User: The target is the ribosomal silencing factor RsfS from Treponema.

Target sequence: MSANGAASAVAEALCDARAEDVCVFDVSARCGWADFAVVATVPGLLHGTHRLVCEQAARFGLREVHRKKRGLCEEQWRVLDFGSILVHLMSAQARAFYDLDRLWQDCLVAR

Starting nanobody, numbered sequentially along the chain: EVQLVESGGGLVQPGGSLRLSCAASGFTISDSFMSWVRQAPGKGLEWIGRIYDDGEIYYNPSLESLVTISRDNSKNTLYLQMNSLRAEDTATYYCARLVWNLGDSYDPFEVYWGQGTTVTVSS

Predicted structure:
Amino acid sequence: MSANGAASAVAEALCDARAEDVCVFDVSARCGWADFAVVATVPGLLHGTHRLVCEQAARFGLREVHRKKRGLCEEQWRVLDFGSILVHLMSAQARAFYDLDRLWQDCLVAR
Amino acid sequence: EVQLVESGGGLVQPGGSLRLSCAASGFTISDSFMSWVRQAPGKGLEWIGRIYDDGEIYYNPSLESLVTISRDNSKNTLYLQMNSLRAEDTATYYCARLVWNLGDSYDPFEVYWGQGTTVTVSS
């Protein structure tokens, strides 16, 4: 239905899949094409969690836009672009180093 | 031109202490988000800690008892004090400057790296 609904559903699926520190940020004032960013710490390999997010997003009619790699390898940090929402899947090390929580502290969506 | 030059590495005995320096040029360290990171041989990068422009410091919890981050704004230099060193602390140590790319939520950071300084902990 809405980008907020899709972001919330993805966040819930990530929590159910044992992702840690799952947060939803309203980045609409910061980013010209996305409304929400979901950030999650994934304790293991990112591939299974990547598929889970794609499946959940598809239930809202959202399809991943593939982009070229940035920075750390995909095993440490993946950014999944669904247009209206972005999903950042990060290892604990990547999450600590980049500290997206501080960058977007004023954008946090209460749940 | 932004440059970060680490120094102070070398050979140290287990249980010893070492202070690493990161001399910065081309920007003001006290206006920046600065981090220490290490890479042990054959391993991935491990975040050690960071200092924000307001002086708040955060550490990797697994290393917090062993390390202290500080800076000297008059020398534009970041420091890492390491104590009670162990063989597993053998690594190349890097300082890094993080710049927020506020308008790009897909790629929200630019990172500037030094060349690193090597610490070997060996008896």

Model: Every structure and outcome here is a computed prediction, with no measurement behind it.

User: Does the binder bind the target better with p.Trp100Tyr?

Model: No, it is predicted to bind worse, so the starting sequence remains the working design. In CDR3, Trp100 rests against the target's Arg102 and Leu103. Tyrosine keeps the Leu103 contact and hydrogen-bonds to the target backbone at Tyr98 and Asp99, but loses Arg102. The broader indole ring may be worth more than those bonds.

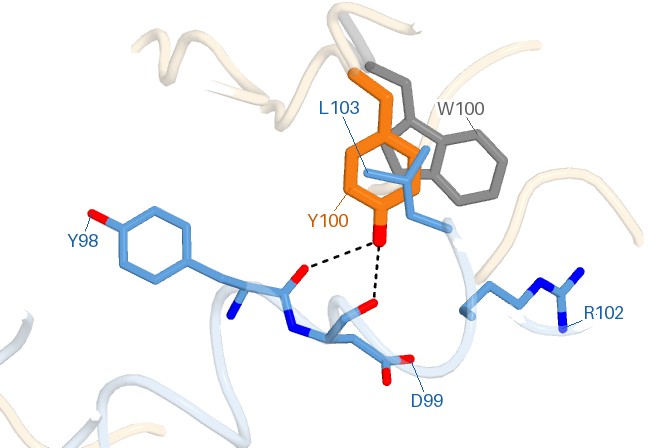
The p.Trp100Tyr site, with the old side chain gray, the new one orange, and target Tyr98, Asp99, Arg102 and Leu103 blue. Dashes in these pictures mark polar contacts in a single prediction; the text follows the consensus of the predictions, so the two can differ.

User: Does p.Phe109Val weaken or strengthen binding?

Model: It strengthens predicted binding and enters the working design. Phe109 in CDR3 touches target Tyr98 and Leu100, whereas valine reaches only Tyr98, and binder Pro108 also loses target Leu103. These lost contacts do not explain the gain.

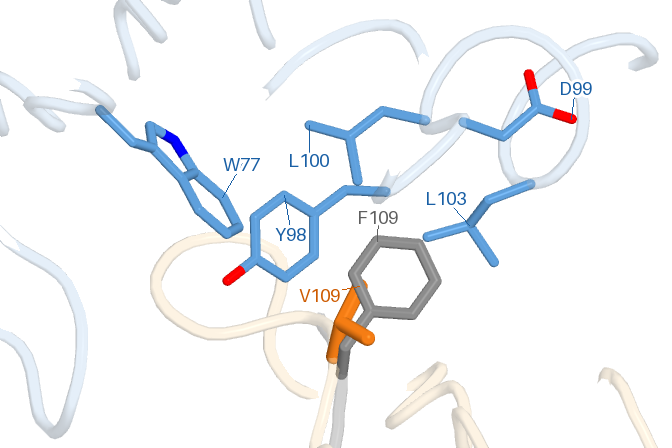
The p.Phe109Val site with target Trp77, Tyr98, Leu100 and Leu103.

User: Rank p.Ser35Leu against the working design: which binds more strongly?

Model: The working design, by a wide predicted margin. Ser35 in CDR1 sits against target Phe97, and with leucine the binder cannot be placed reliably. There may be too little room for a larger side chain.

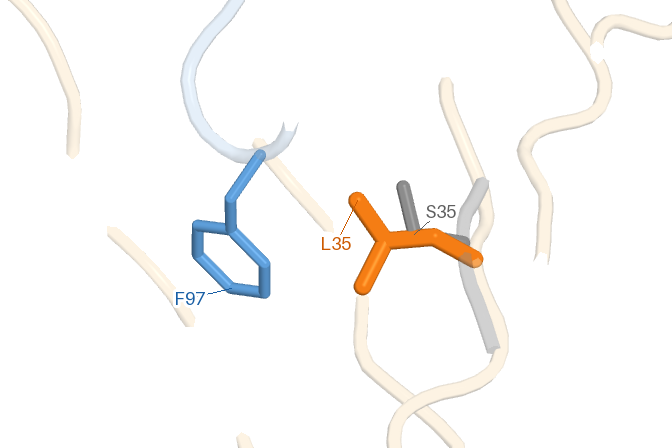
The p.Ser35Leu site with target Phe97.

User: If p.Ser35Trp went in, would the complex be more or less stable?

Model: Far less stable in the prediction, so serine stays. Tryptophan still meets target Phe97, but binder Ala96 loses that ring, and framework Trp47 loses its backbone hydrogen bond to target Gln93. As with leucine, crowding is a plausible cause.

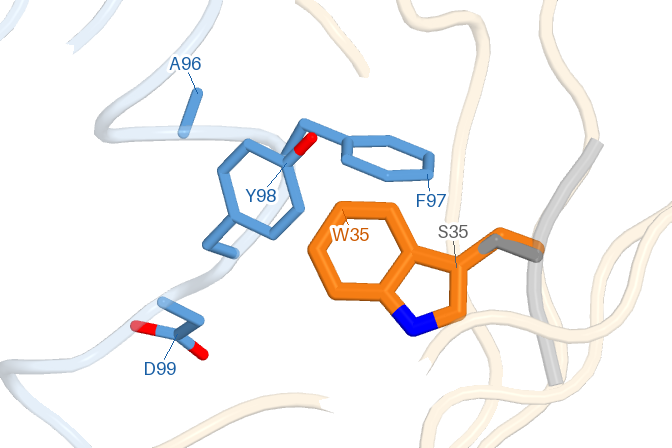
The p.Ser35Trp site with target Ala96, Phe97, Tyr98 and Asp99.

User: Is binding better with p.Tyr58Trp + p.Val109Phe?

Model: No, it is computed to be worse, and neither is kept. Tyr58 in CDR2 grazes target Arg102, while tryptophan finds no lasting partner. Restoring Phe109 adds target Trp77 and Leu100 to its Tyr98 contact, but binder Pro108 loses target Trp104. This fits the earlier preference for valine, though either substitution could contribute.

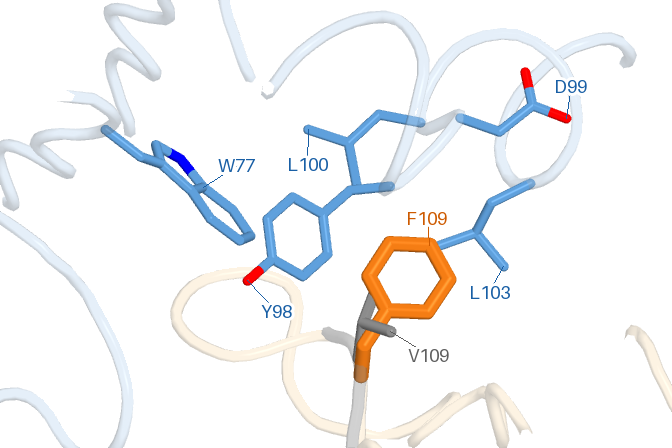
The p.Val109Phe site with target Trp77, Tyr98 and Leu100.

User: Does p.Arg50Ser + p.Leu102Tyr weaken or strengthen binding?

Model: It strengthens modelled binding, and both join the working design. In CDR2, Arg50 forms a salt bridge with target Asp99 and a hydrogen bond to the backbone of target Ala96; serine gives up both. In CDR3, Tyr102 lies against target Arg30 and Leu103, which leucine only brushes.

Nearby, binder Phe33 gains contact with target Tyr98, binder Tyr52 settles against target Asp99, and binder Trp100 hydrogen-bonds to the Tyr98 backbone. Removing the long arginine may let these rings move closer, but the two substitutions' effects cannot be separated.

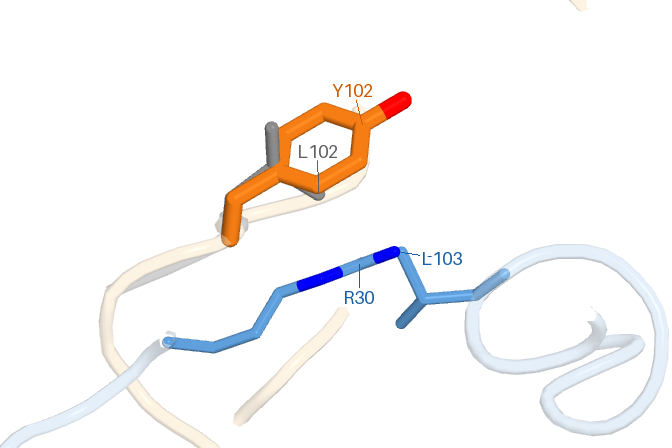
The p.Leu102Tyr site with target Arg30 and Leu103.

User: Which binds more strongly, p.Ser105Val + p.Tyr106Thr or the working design?

Model: Neither; they look equivalent in the prediction, and the pair is set aside. In CDR3, Val105 keeps serine's contacts with target Val27, Cys31 and Trp104 and its backbone hydrogen bond to His88, while adding Leu86. Binder Tyr106 spans target Trp33, Arg67, Val79, Asp81 and Leu86; threonine retains only Leu86 and adds a backbone hydrogen bond to Arg70. A gain at one position may offset a loss at the other.

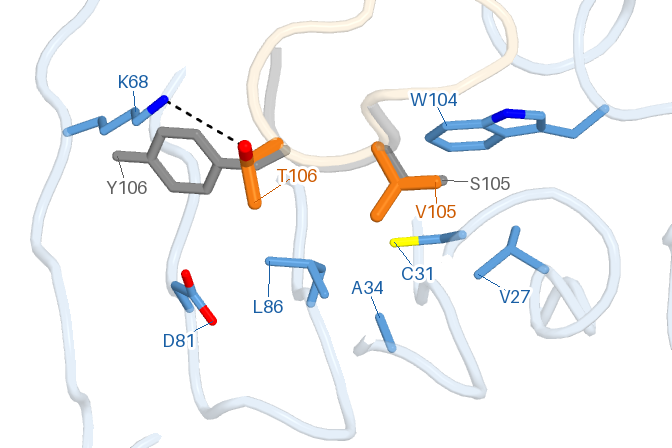
The p.Ser105Val + p.Tyr106Thr sites with target Val27, Cys31, Asp81, Leu86 and Trp104.

User: Would p.Leu98Glu make the complex more or less stable?

Model: Much less stable, as computed, so leucine stays. Binder Leu98 in CDR3 nestles against target Phe97 and Tyr98, and the glutamate design has no dependable binding arrangement. Burying a negative charge beside those rings is probably costly.

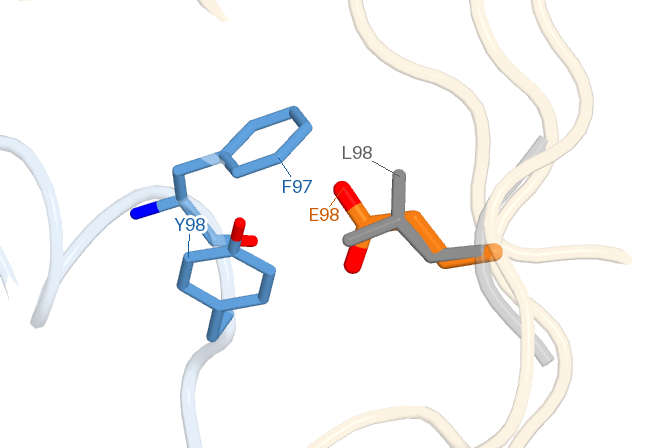
The p.Leu98Glu design laid onto the earlier design's pose, with target Phe97 and Tyr98.

User: Does the binder do better with p.Glu56Leu + p.Trp100Phe?

Model: No, predicted binding is worse, and both are dropped. Leucine removes the salt bridge from CDR2's Glu56 to target Arg102, although binder Asp53 forms one instead. Phe100 keeps target Leu103 but loses Arg102, and its ring has no donor for the hydrogen bond to Tyr98. Binder Phe33 and Tyr52 also lose their packing against target Tyr98 and Asp99, respectively. Either substitution could be responsible.

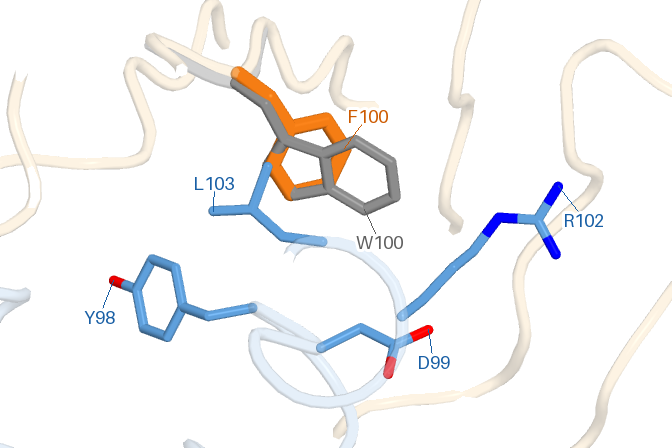
The p.Trp100Phe site with target Tyr98, Arg102 and Leu103.

User: In the current working design, does p.Trp100Tyr weaken or strengthen binding?

Model: It again weakens predicted binding, so tryptophan stays. Tyrosine preserves the hydrogen bond to target Tyr98 and the Leu103 contact, but misses Arg102. Binder Phe33 loses target Tyr98 and Asp99, while binder Tyr106 and Val109 pick up target His66 and Trp77, respectively. A hydrogen-bond donor alone seems insufficient here.

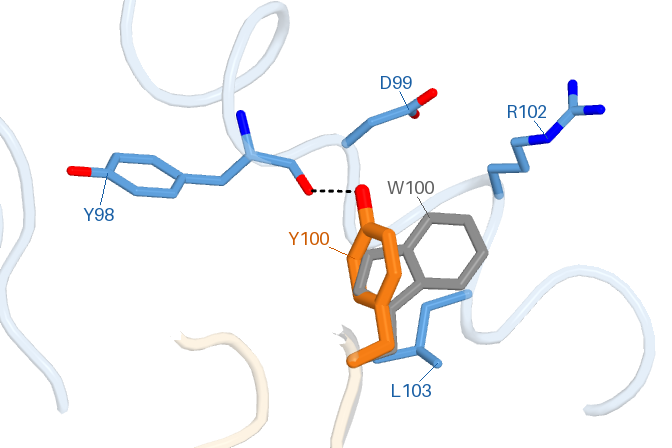
The p.Trp100Tyr site with target Tyr98, Asp99, Arg102 and Leu103.

User: How does p.Asp107Trp rank against the working design?

Model: They are predicted to bind about equally, so aspartate remains. Asp107 in CDR3 has no persistent partner in the working design. Tryptophan reaches target Arg70 and Trp77, but binder Tyr102 loses target Arg30, perhaps cancelling the benefit.

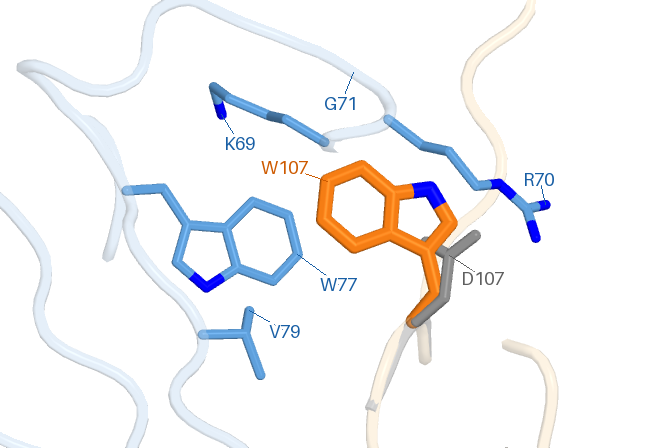
The p.Asp107Trp site with target Arg70, Trp77 and Val79.

User: With p.Tyr52Trp, would the complex be more or less stable?

Model: Less stable in the model, so tyrosine is retained. Either ring at this CDR2 position touches target Asp99 and Arg102, but only tyrosine hydrogen-bonds to Asp99. Target Tyr98 also loses its contact with binder Phe33 and its hydrogen bond from binder Trp100. Tyrosine's size and hydroxyl appear to suit this cluster.

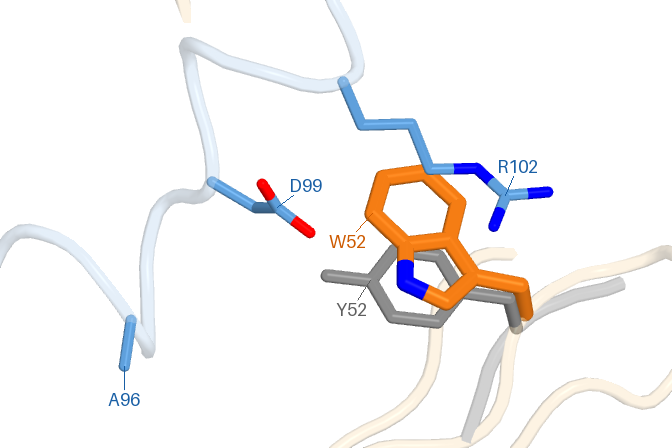
The p.Tyr52Trp site with target Ala96, Asp99 and Arg102.

User: Does p.Leu98Ile improve binding?

Model: No, expected binding is about the same, and leucine stays. Isoleucine keeps target Phe97 but loses Tyr98, while binder Tyr106 gains target Arg70. Set beside the glutamate result, this suggests that hydrophobic character matters more than exact shape.

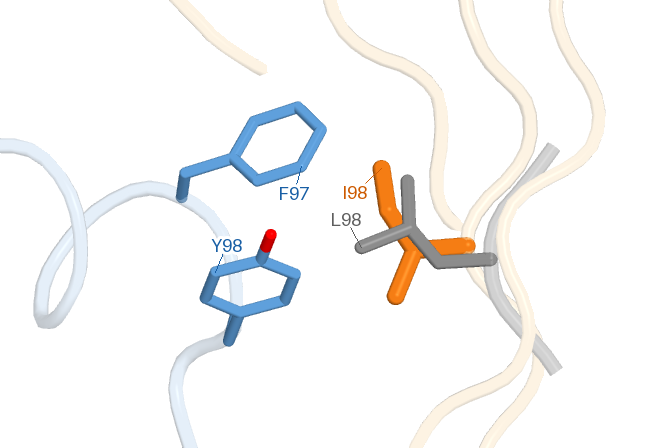
The p.Leu98Ile site with target Phe97 and Tyr98.

User: Does p.Glu56Ser weaken or strengthen binding?

Model: Neither; predicted binding is steady, and glutamate remains. Its salt bridge with target Arg102 dwindles to a glancing contact, so that bridge seems dispensable. This points toward Phe100 as the problem in p.Glu56Leu + p.Trp100Phe, though leucine need not behave like serine.

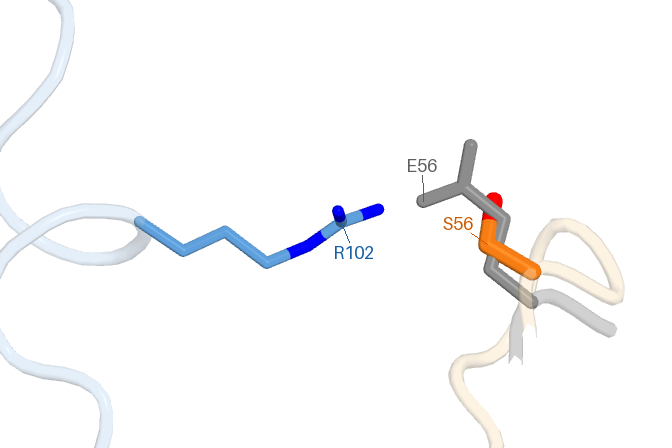
The p.Glu56Ser site with target Arg102.

User: Rank p.Trp100Asp + p.Asp104Ile against the working design.

Model: The working design is predicted to bind far more strongly and is kept. Its Trp100 engages target Tyr98, Arg102 and Leu103, while Asp104 in CDR3 only skims target Trp33. With both replaced, no reliable complex emerges. Losing the indole is a likely cause, given the other results there, but it is not isolated.

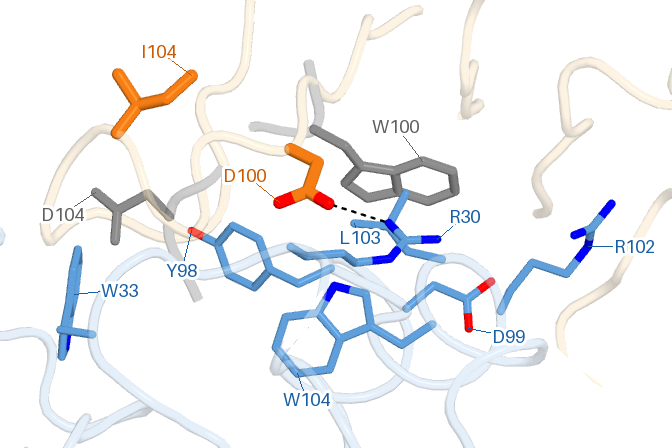
The p.Trp100Asp + p.Asp104Ile sites with target Trp33, Tyr98, Arg102 and Leu103.

User: If p.Gly103Phe went in, would the complex be more or less stable?

Model: About equally stable by prediction, so glycine stays. This CDR3 position lightly touches target Arg30 and Cys31. Phenylalanine adds only a similarly faint contact with Ala29, apparently finding no pocket to fill.

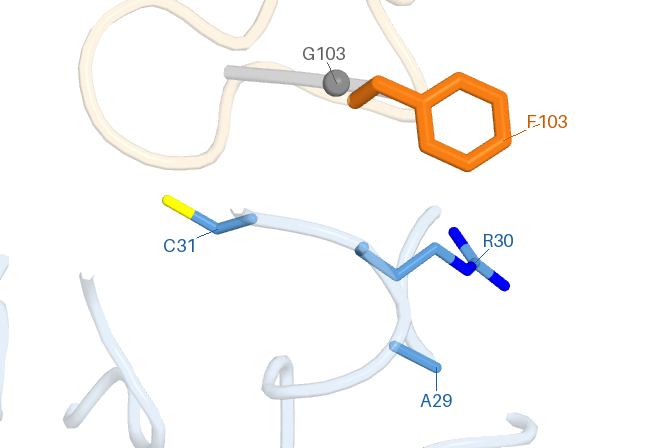
The p.Gly103Phe site with target Ala29, Arg30 and Cys31.

User: Is binding better with p.Asp104Lys + p.Tyr106Leu?

Model: No, it is predicted to be worse, and neither is adopted. Lysine loses aspartate's slight contact with target Trp33. Leucine keeps target Val79 and Asp81 but gives up Trp33, Arg67 and Leu86. Binder Ser105 and Pro108 also lose target Val27 and Trp104, respectively. Reduced packing may matter, but so may the charge reversal, especially as Thr106 is tolerated alongside Val105.

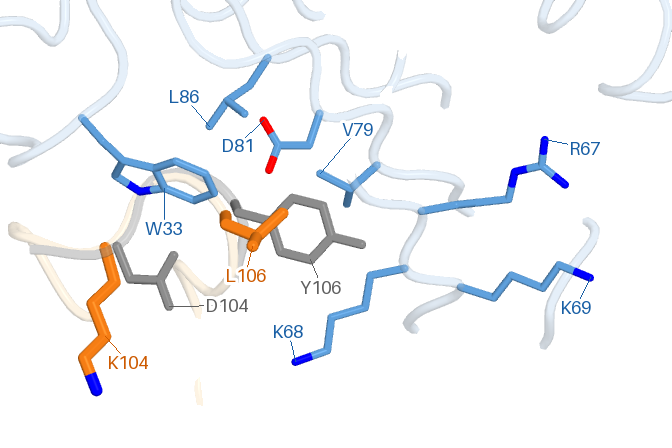
The p.Asp104Lys + p.Tyr106Leu sites with target Trp33, Arg67, Val79, Asp81 and Leu86.

User: Does p.Ser105Pro weaken or strengthen binding?

Model: It strengthens predicted binding and enters the working design. Proline keeps serine's contacts with target Val27, Cys31 and Trp104 and the backbone hydrogen bond to His88, then adds Trp33 and Leu86. Its nonpolar ring plausibly fills this hydrophobic patch better and may stiffen the loop.

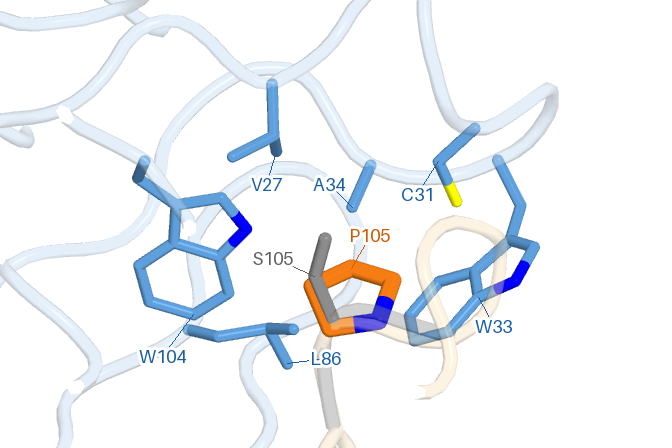
The p.Ser105Pro site with target Val27, Cys31, Trp33, Leu86 and Trp104.

User: Which design ranks highest overall?

Model: The one carrying p.Arg50Ser + p.Leu102Tyr + p.Ser105Pro + p.Phe109Val, which is predicted to bind far better than the start, with a confidently modelled interface.

Its sequence: EVQLVESGGGLVQPGGSLRLSCAASGFTISDSFMSWVRQAPGKGLEWIGSIYDDGEIYYNPSLESLVTISRDNSKNTLYLQMNSLRAEDTATYYCARLVWNYGDPYDPVEVYWGQGTTVTVSS

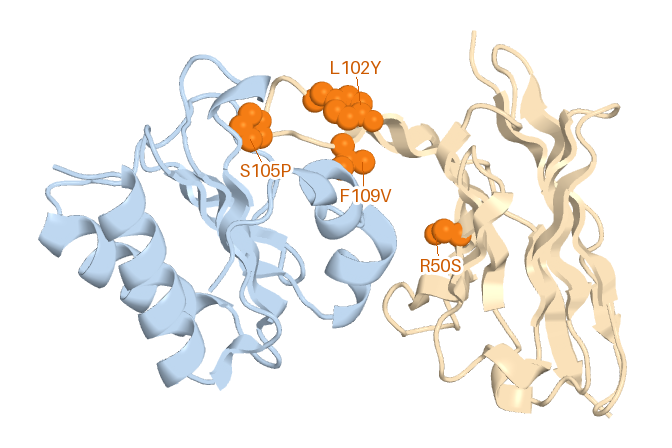
The whole final complex, with the target pale blue, the binder pale orange and side chains that differ from the start as orange spheres.

User: What does this target want from a binder?

Model: The predictions favor a close, largely hydrophobic fit around target Phe97, supplied by binder Ser35, Val37, Trp47, Ala96, Leu98, Val111 and Trp113. Position 35 does best small, and position 98 aliphatic.

Along the target's stretch from Tyr98 to Leu103, they favor binder Trp100 and Tyr52, which combine aromatic packing with hydrogen bonds. Valine outranks phenylalanine at binder position 109, and Ser50 and Tyr102 are favored as a pair. Binder Asp54 and Glu56 form salt bridges with target Arg102, although serine serves about as well at 56.

At the patch around target Trp33, Leu86 and Trp104, they favor binder Pro105, with Tyr106 and Pro108 extending the contact onto the target's strands. Extra aromatic bulk at binder positions 103 and 107 brings no predicted gain. The changes to avoid, by these predictions, are bulk at 35, negative charge at 98, tryptophan at 52 and smaller replacements for Trp100.